Student: Which surface does this 72-residue minibinder cover on its target, an Amphi-Trp domain-containing protein from Deinococcus?

The target sequence is: MREFNAVVAHFGGAALTGRLQALEGGRGLMRIALDPVGGDAALQEGAEGVLEMHDGARFRVSVQEKLADAGEWRVKLIGRA

The starting binder is: SEEERMEKRMWNYMLKVILYYYMGDIESARKSAEKLLEIYREFKERGYEASESFERRFESVKDIIEAILENQ

A model of the two together, with the target as the first chain:
């Protein structure tokens, strides 16, 4: 399915490409799928990062949990970057 | 294709509506909603059809969009 928005995720000085989906009812809760899958070594629960959209819009997020699917994480919006 | 590019733009603006709304940045949410609706109108005028997943998600955020545009 094509519900994800393409983003660049900035964590720990690394820039990771990925896709983002806002979760229904989640009040800023999101699912992110990172490309390549093995590039997410800097993510862990509590890590803060910035999601950058194609037009330069930036959002601060925190990692909530690692999801079962490879390279997927639940993150929460914590503010504007 | 142009149809695919336009749908991706609609997804992008819809995401911005959601994120700005939950942050309380209603002005940015409004600008994003206005752009989303503008692109959606043009999309339909060209005879394009959005995916079922897009239409379902778009319907699910309709109350947010209406609230943003009516709270002037």
């Amino acid at each position: 399915m094509r519900e994800f928005n393409a983003v660049v995720a900035h964590f720990g000085g690394a820039a990771l490409t990925g896709r983002l989906q806002a979760l229904e009812g989640g009040r800023g809760l999101m699912r992110i799928a990172l490309d390549p899958v093995g590039g997410d070594a800097a993510l862990q629960e509590g890590a803060e990062g910035v999601l950058e959209m194609h037009d330069g819009a930036r959002f601060r997020v925190s990692v909530q949990e690692k999801l079962a699917d490879a390279g997927e994480w639940r993150v929460k919006l914590i503010g504007r970057a | 294709s142009e149809e695919e590019r336009m749908e991706k733009r609609m997804w992008n603006y819809m995401l911005k509506v959601i994120l700005y709304y939950y942050m309380g940045d209603i002005e940015s949410a409004r600008k994003s909603a206005e752009k989303l609706l503008e692109i959606y109108r043009e999309f339909k005028e060209r005879g394009y059809e959005a995916s079922e997943s897009f239409e379902r998600r778009f319907e699910s955020v309709k109350d947010i969009i209406e609230a943003i545009l009516e709270n002037q």

Tutor: It covers several strands and their neighboring loops. The binder's first helix lies across a hydrophobic patch formed by target M30, M53, F59 and L77. Around it, binder K16, D25 and R56 form salt bridges with target D55, R80 and E24, respectively. All structures and binding effects here are predictions, not measurements.

Student: With the starting binder as the parent sequence, what does N12Q do?

Tutor: Computed binding goes up. In the first helix, Q12 keeps asparagine's backbone hydrogen bond to target N5 and its packing against target M53 and H54. It adds a hydrogen bond to that histidine, plausibly because the amide reaches farther, and binder L15 gains contact with target L20. This design becomes the parent sequence.

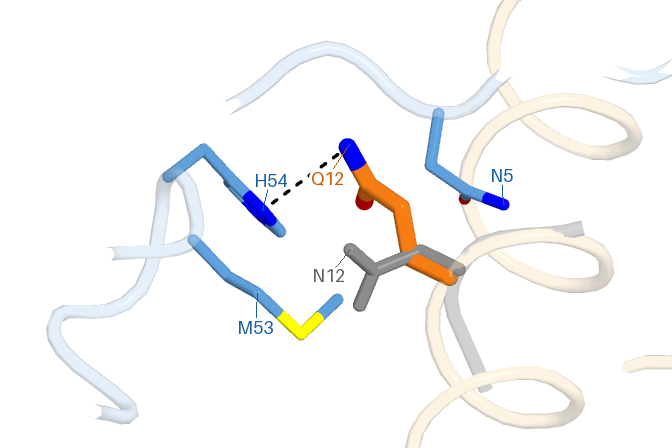
N12Q is shown with the old side chain in gray, the new one in orange, and target N5, M53 and H54 in blue. These views use one predicted model apiece and draw its polar contacts as dashes; the text counts only contacts that most of the models share.

Student: What about Q12R, Y22R and S28D together?

Tutor: Computed binding goes down sharply, and the binder has no reliable placement. In the parent sequence, Q12 hydrogen-bonds to target H54, Y22 rests against target R27, and S28, in the second helix, hydrogen-bonds to target R80. An arginine facing target R27 could be repelled, but no mutation is isolated.

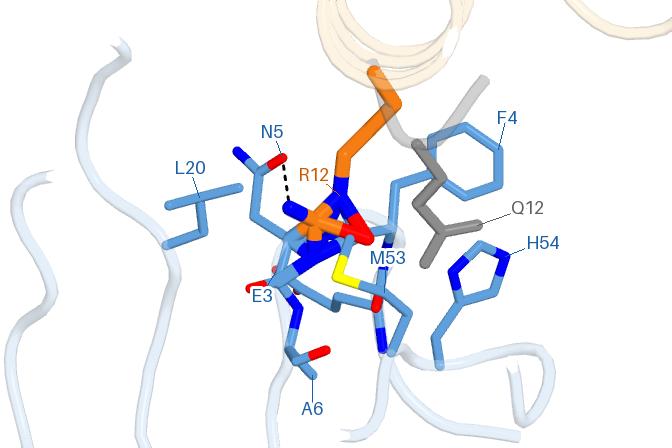
Q12R appears beside target N5, M53 and H54.

Student: How do I18L, L19G and Y20F fare?

Tutor: They send computed binding far down, with no dependable pose. The original first-helix residues cover nonpolar surface: I18 meets target A22, L19 meets target M30, F59 and L77, and Y20 meets target F59. Glycine is a likely culprit, since it removes a packing side chain and tends to destabilize helices.

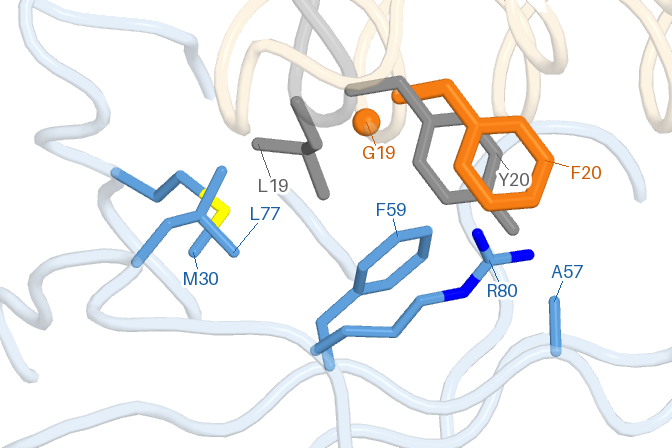
L19G and Y20F are shown with target M30, F59 and L77.

Student: And Q12S with D25F?

Tutor: Computed binding drops a long way, and the arrangement is uncertain. Serine may be too short for glutamine's hydrogen bond to target H54, while phenylalanine cannot replace the salt bridge from binder loop residue D25 to target R80.

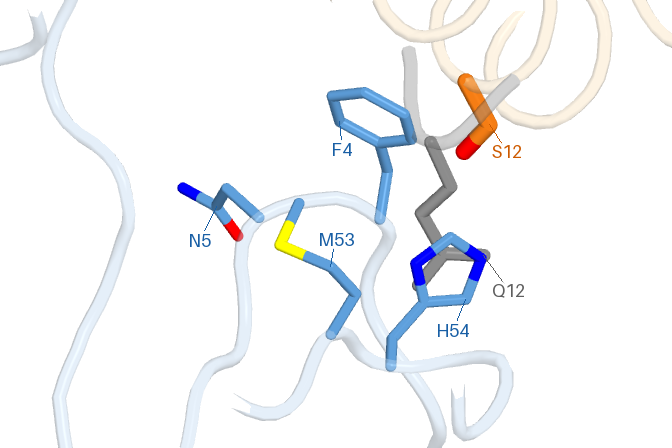
Q12S is drawn near target N5, M53 and H54.

Student: What happens with L19I and R57Q?

Tutor: There is a large fall in computed binding, leaving no trustworthy pose. Isoleucine branches closer to the backbone than leucine and may fit poorly against target M30, F59 and L77. In the third helix, glutamine may miss R57's hydrogen bond to the backbone of target A22 and its packing on target E24.

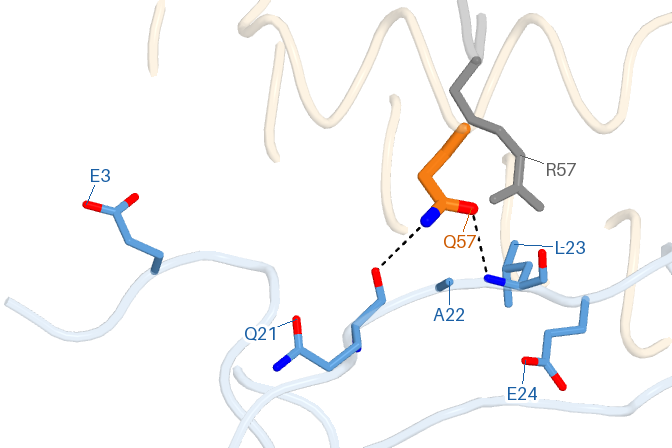
R57Q is shown alongside target A22 and E24.

Student: What does L15I do alone?

Tutor: Computed binding goes down steeply. Binder L15 sits in the middle of the first helix against target N5, L20 and M53, whereas the I15 design cannot be placed confidently. The two side chains are equally large, so shape or helix preference probably matters here.

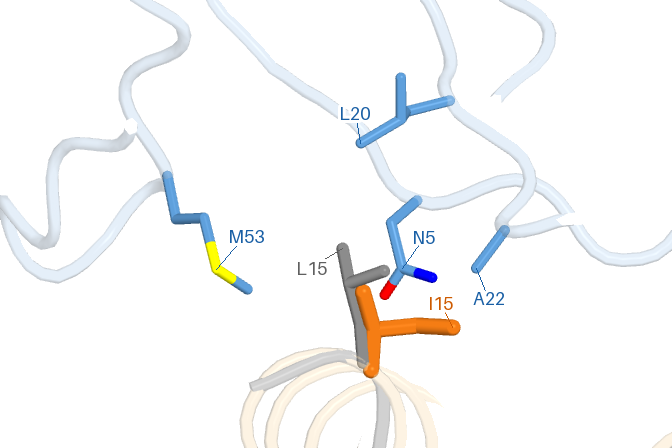
L15I is laid onto the parent sequence's pose near target N5, L20 and M53.

Student: And W11R alone?

Tutor: This also takes computed binding far down. Binder W11, a turn before L15, packs against target E3. Arginine might seem a natural partner for glutamate, yet no reliable complex emerges, suggesting that the broad ring offers something an opposite charge cannot replace.

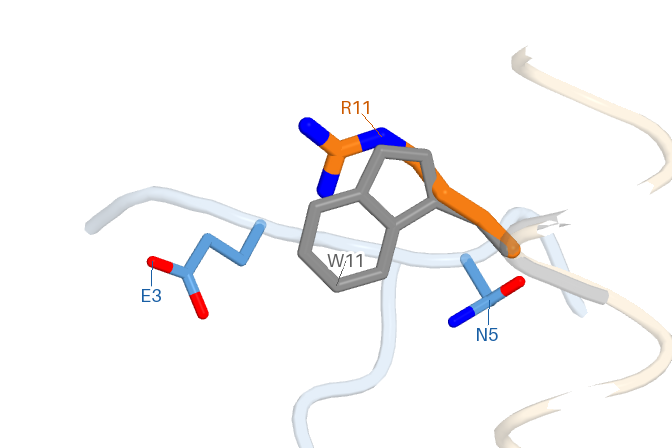
W11R is overlaid on the parent sequence's pose beside target E3 and N5.

Student: What comes of K8F, R9L and M23L?

Tutor: Computed binding goes up. Binder K8 and R9 have no steady target contacts, but F8 and L9 both pack against target H54. Binder L23 keeps methionine's contacts with target F59, L77, G79 and R80. Hydrogen bonds also appear from binder W11 and Q12 to target N5, and from Q12 to the backbone of target A6. Nonpolar cover around the histidine may help, though the credit cannot be divided. All three first-helix mutations enter the parent sequence.

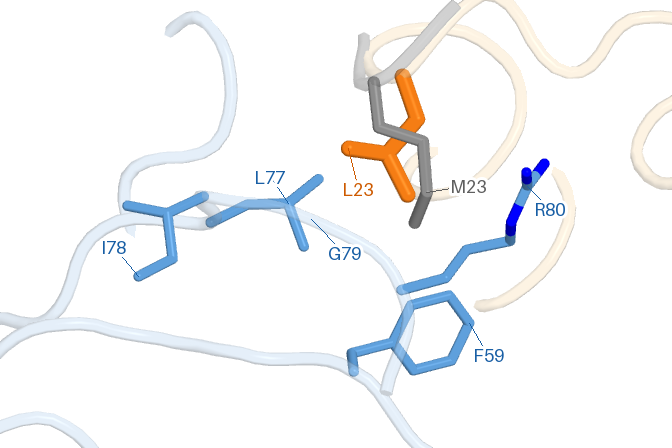
M23L is shown among target F59, L77, G79 and R80.

Student: How about W11H, Q12Y and S53R?

Tutor: Computed binding falls heavily, without a credible pose. Histidine shrinks the ring that lies against target R2 and E3, and tyrosine replaces the glutamine that hydrogen-bonds to target N5 and A6. Binder S53, in the third helix, only grazes target E3, so the other two mutations seem likelier causes.

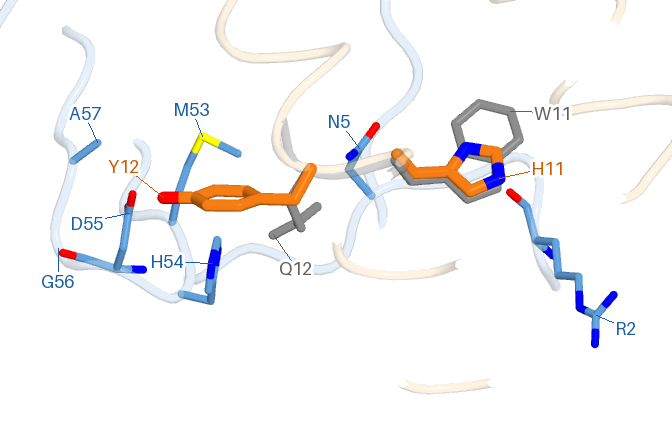
Q12Y and W11H are laid onto the parent sequence's pose near target R2, N5, M53 and H54.

Student: What do L15F and S51R give?

Tutor: Computed binding goes down. F15 touches target N5, L20 and M53, as leucine does, while loop residue R51 loses serine's faint contact with target R2. Nearby binder residues gain contacts with target F4, but L9 leaves target H54, and W11 loses target E3 and its bond to target N5. The bulkier ring may be shifting its neighbors.

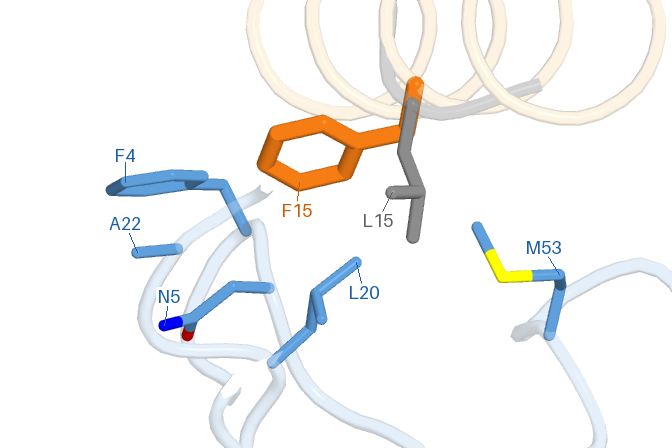
L15F appears with target F4, N5, L20 and M53.

Student: What about E7D, K16R and D25N?

Tutor: The combination brings computed binding down. Unlike E7, binder D7 engages target M1 and the backbone of target R2, and R16 keeps lysine's contacts with target M53 and D55. However, N25 only brushes target R80, and binder R57 loses target A22 and E24. These losses, including the D25 salt bridge, may outweigh the gains.

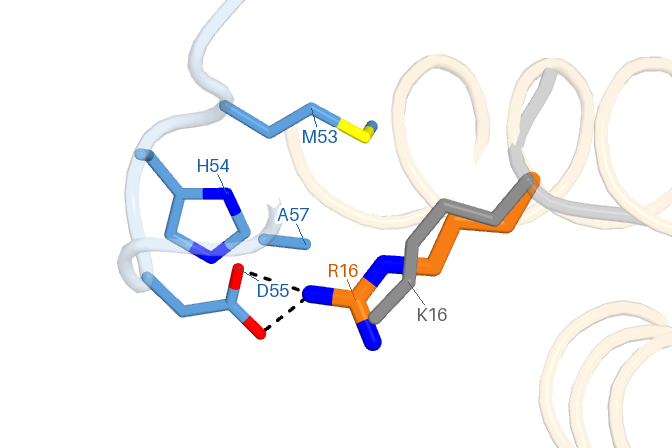
K16R is drawn beside target M53 and D55.

Student: And E7Y, Q12W and L23F?

Tutor: Computed binding goes far down, and the placement is unresolved. Binder E7 has no steady contact to lose, but tryptophan may disrupt Q12's hydrogen bonds to target N5 and A6. Phenylalanine may also crowd the site against target F59 and L77 that binder L23 fills.

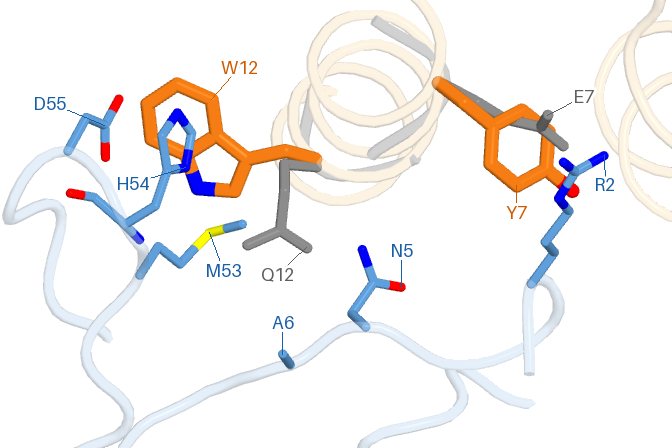
Q12W and E7Y are overlaid on the parent sequence's pose near target R2, N5, A6 and H54.

Student: What if E7Y comes with Y22E?

Tutor: Then computed binding goes up. Y7 packs against target M1 and hydrogen-bonds to target E3, contacts that glutamate lacks. E22 keeps tyrosine's packing on target R27, adds a salt bridge to it, and reaches target L77. Either the added coverage or the charge pairing could be responsible, and both mutations join the parent sequence.

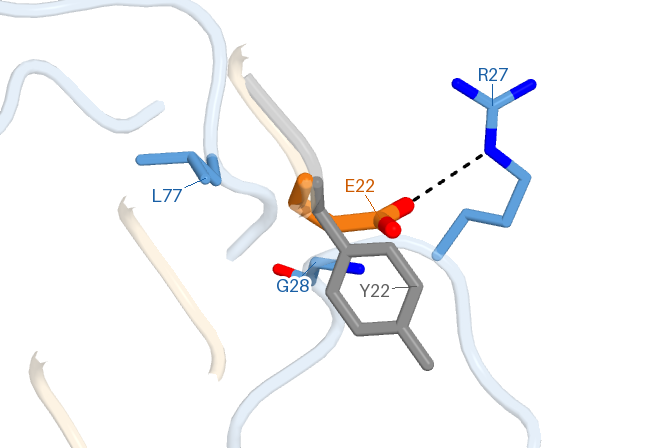
Y22E is shown with target R27, G28 and L77.

Student: How do W11R and L15I behave together in this background?

Tutor: Computed binding drops sharply, as with each alone. R11 merely skims target F4, losing tryptophan's contacts with target R2, E3 and N5. I15 retains target L20 and M53 but loses target N5. The binder seems to lose much of its fit along the start of the target chain.

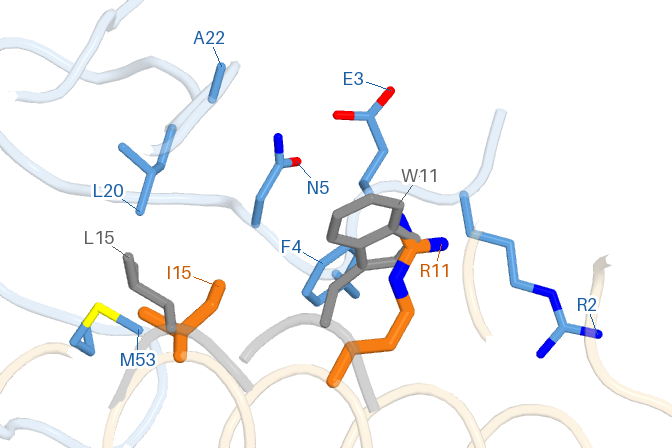
L15I and W11R appear near target E3, F4, N5, L20 and M53.

Student: What does E34R do?

Tutor: It sends computed binding far down. Neither residue at this second-helix position steadily touches the target, so direct contacts do not explain the result. Elsewhere, binder Y7, L9 and W11 lose contacts with target M1, H54 and N5, respectively, which suggests an indirect effect of the charge reversal.

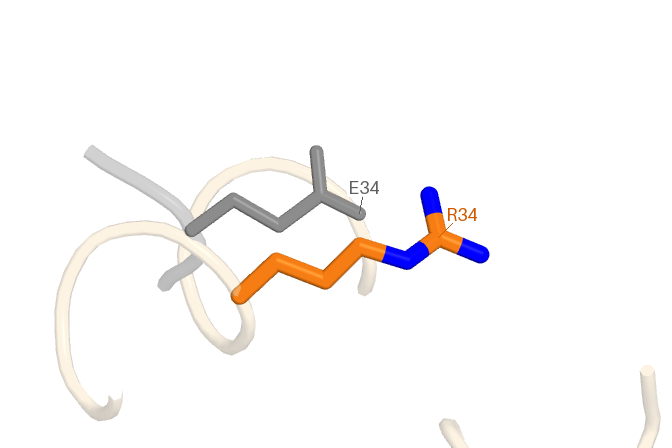
E34R is shown with no target residue close enough to draw.

Student: And Y7E with R57K?

Tutor: Computed binding goes down. E7 gives up tyrosine's contacts with target M1 and E3, while K57 trades packing on target E24 for a hydrogen bond to the backbone of target A22. This fits a useful role for Y7 without isolating it.

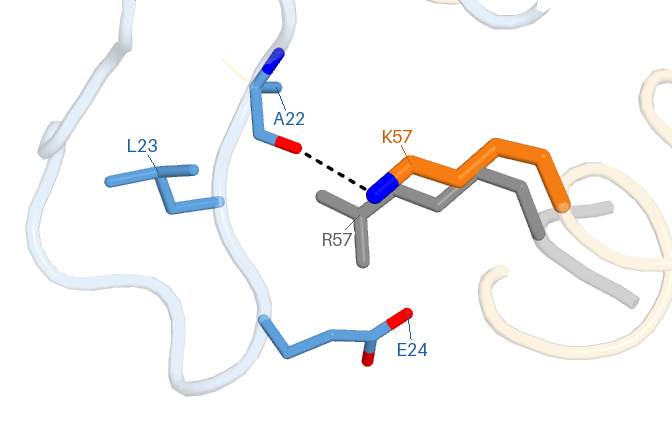
R57K is drawn beside target A22, L23 and E24.

Student: What happens with W11V, E22Y and D25W?

Tutor: Computed binding falls steeply, and no pose is convincing. Valine removes the ring lying against target E3, and the other mutations remove the acids paired with target R27 and R80. Any of these losses could contribute.

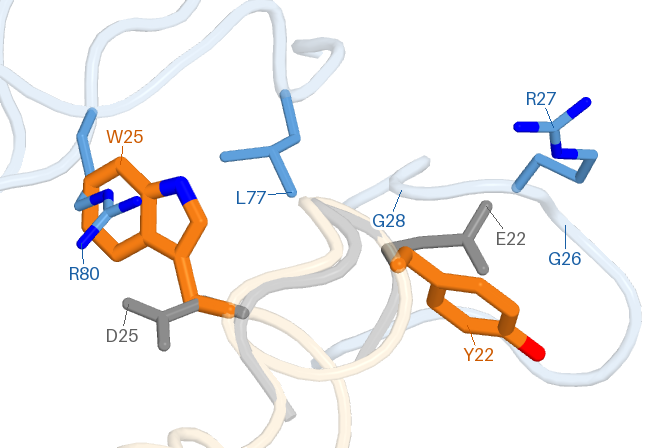
E22Y and D25W are laid onto the parent sequence's pose near target R27, L77 and R80.

Student: How do Q12F, E22D and R57V fare?

Tutor: Computed binding goes down by a large margin, leaving the new contacts unknown. Phenylalanine's side chain cannot hydrogen-bond as glutamine's does around target N5, A6 and H54. Aspartate keeps its charge but may fall short of target R27, and valine may not reach target E24.

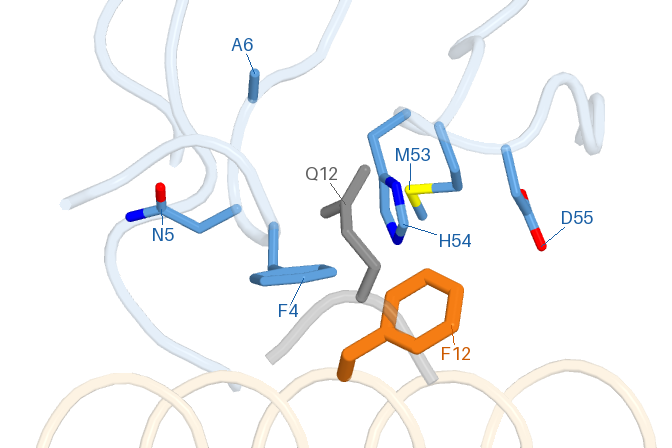
Q12F appears among target N5, A6, M53 and H54.

Student: What does E3L in the binder do?

Tutor: Computed binding goes up. Near the start of the first helix, glutamate hardly reaches target M1, whereas leucine packs against it. A nonpolar side chain probably suits the methionine better, and the mutation is kept.

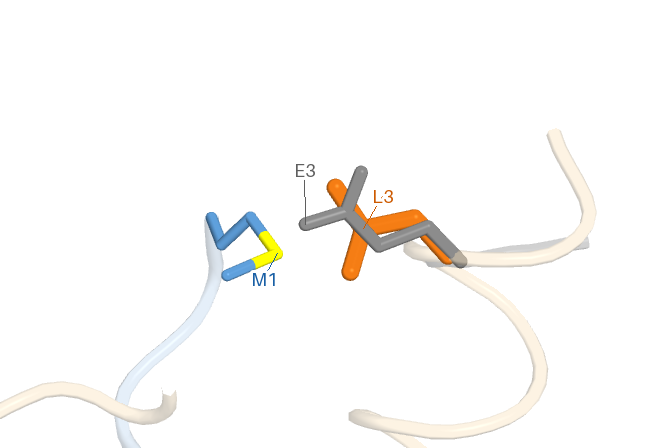
Binder mutation E3L is shown beside target M1.

Student: Which design is best overall?

Tutor: The one carrying E3L, E7Y, K8F, R9L, N12Q, Y22E and M23L. Its computed binding is far above the starting binder's, and its interface is confidently predicted.

Its sequence is: SELERMYFLMWQYMLKVILYYELGDIESARKSAEKLLEIYREFKERGYEASESFERRFESVKDIIEAILENQ

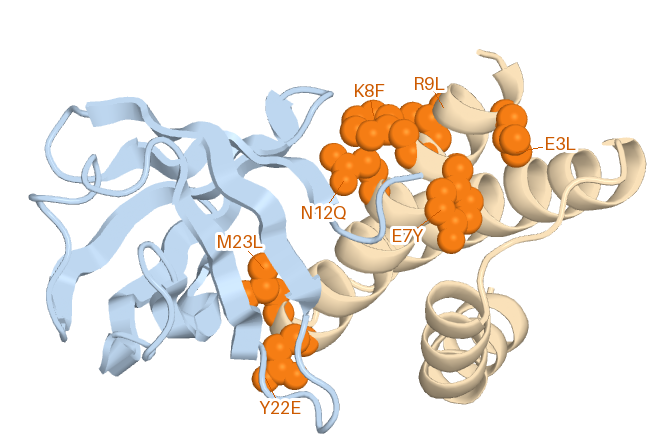
The final complex has the target in pale blue and the binder in pale orange, with side chains that differ from the start as orange spheres.

Student: So what does this target want from a binder?

Tutor: The predictions favor a helix with leucines along the hydrophobic patch: binder L15 against target L20 and M53, and binder L19 and L23 against target F59 and L77. Beside them, they favor tryptophan at binder position 11 against target E3, and glutamine at 12 for hydrogen bonding around target N5. Single mutations support the choices at 11, 12 and 15, as well as leucine at 3 against target M1.

Evidence from combined mutations favors binder Y7 near target M1 and E3, nonpolar residues at binder positions 8 and 9 around target H54, and acids at 22 and 25 facing target R27 and R80. In the final model, binder E22 keeps its packing without the salt bridge, while D25, K16 and R56 retain theirs.

The predictions argue against isoleucine at binder position 15, arginine at 11, and arginine at 34, even though that position lies off the interface. Every design replacing Q12, L19, D25 or R57 also lowers computed binding, though always alongside other mutations, so those warnings are less certain.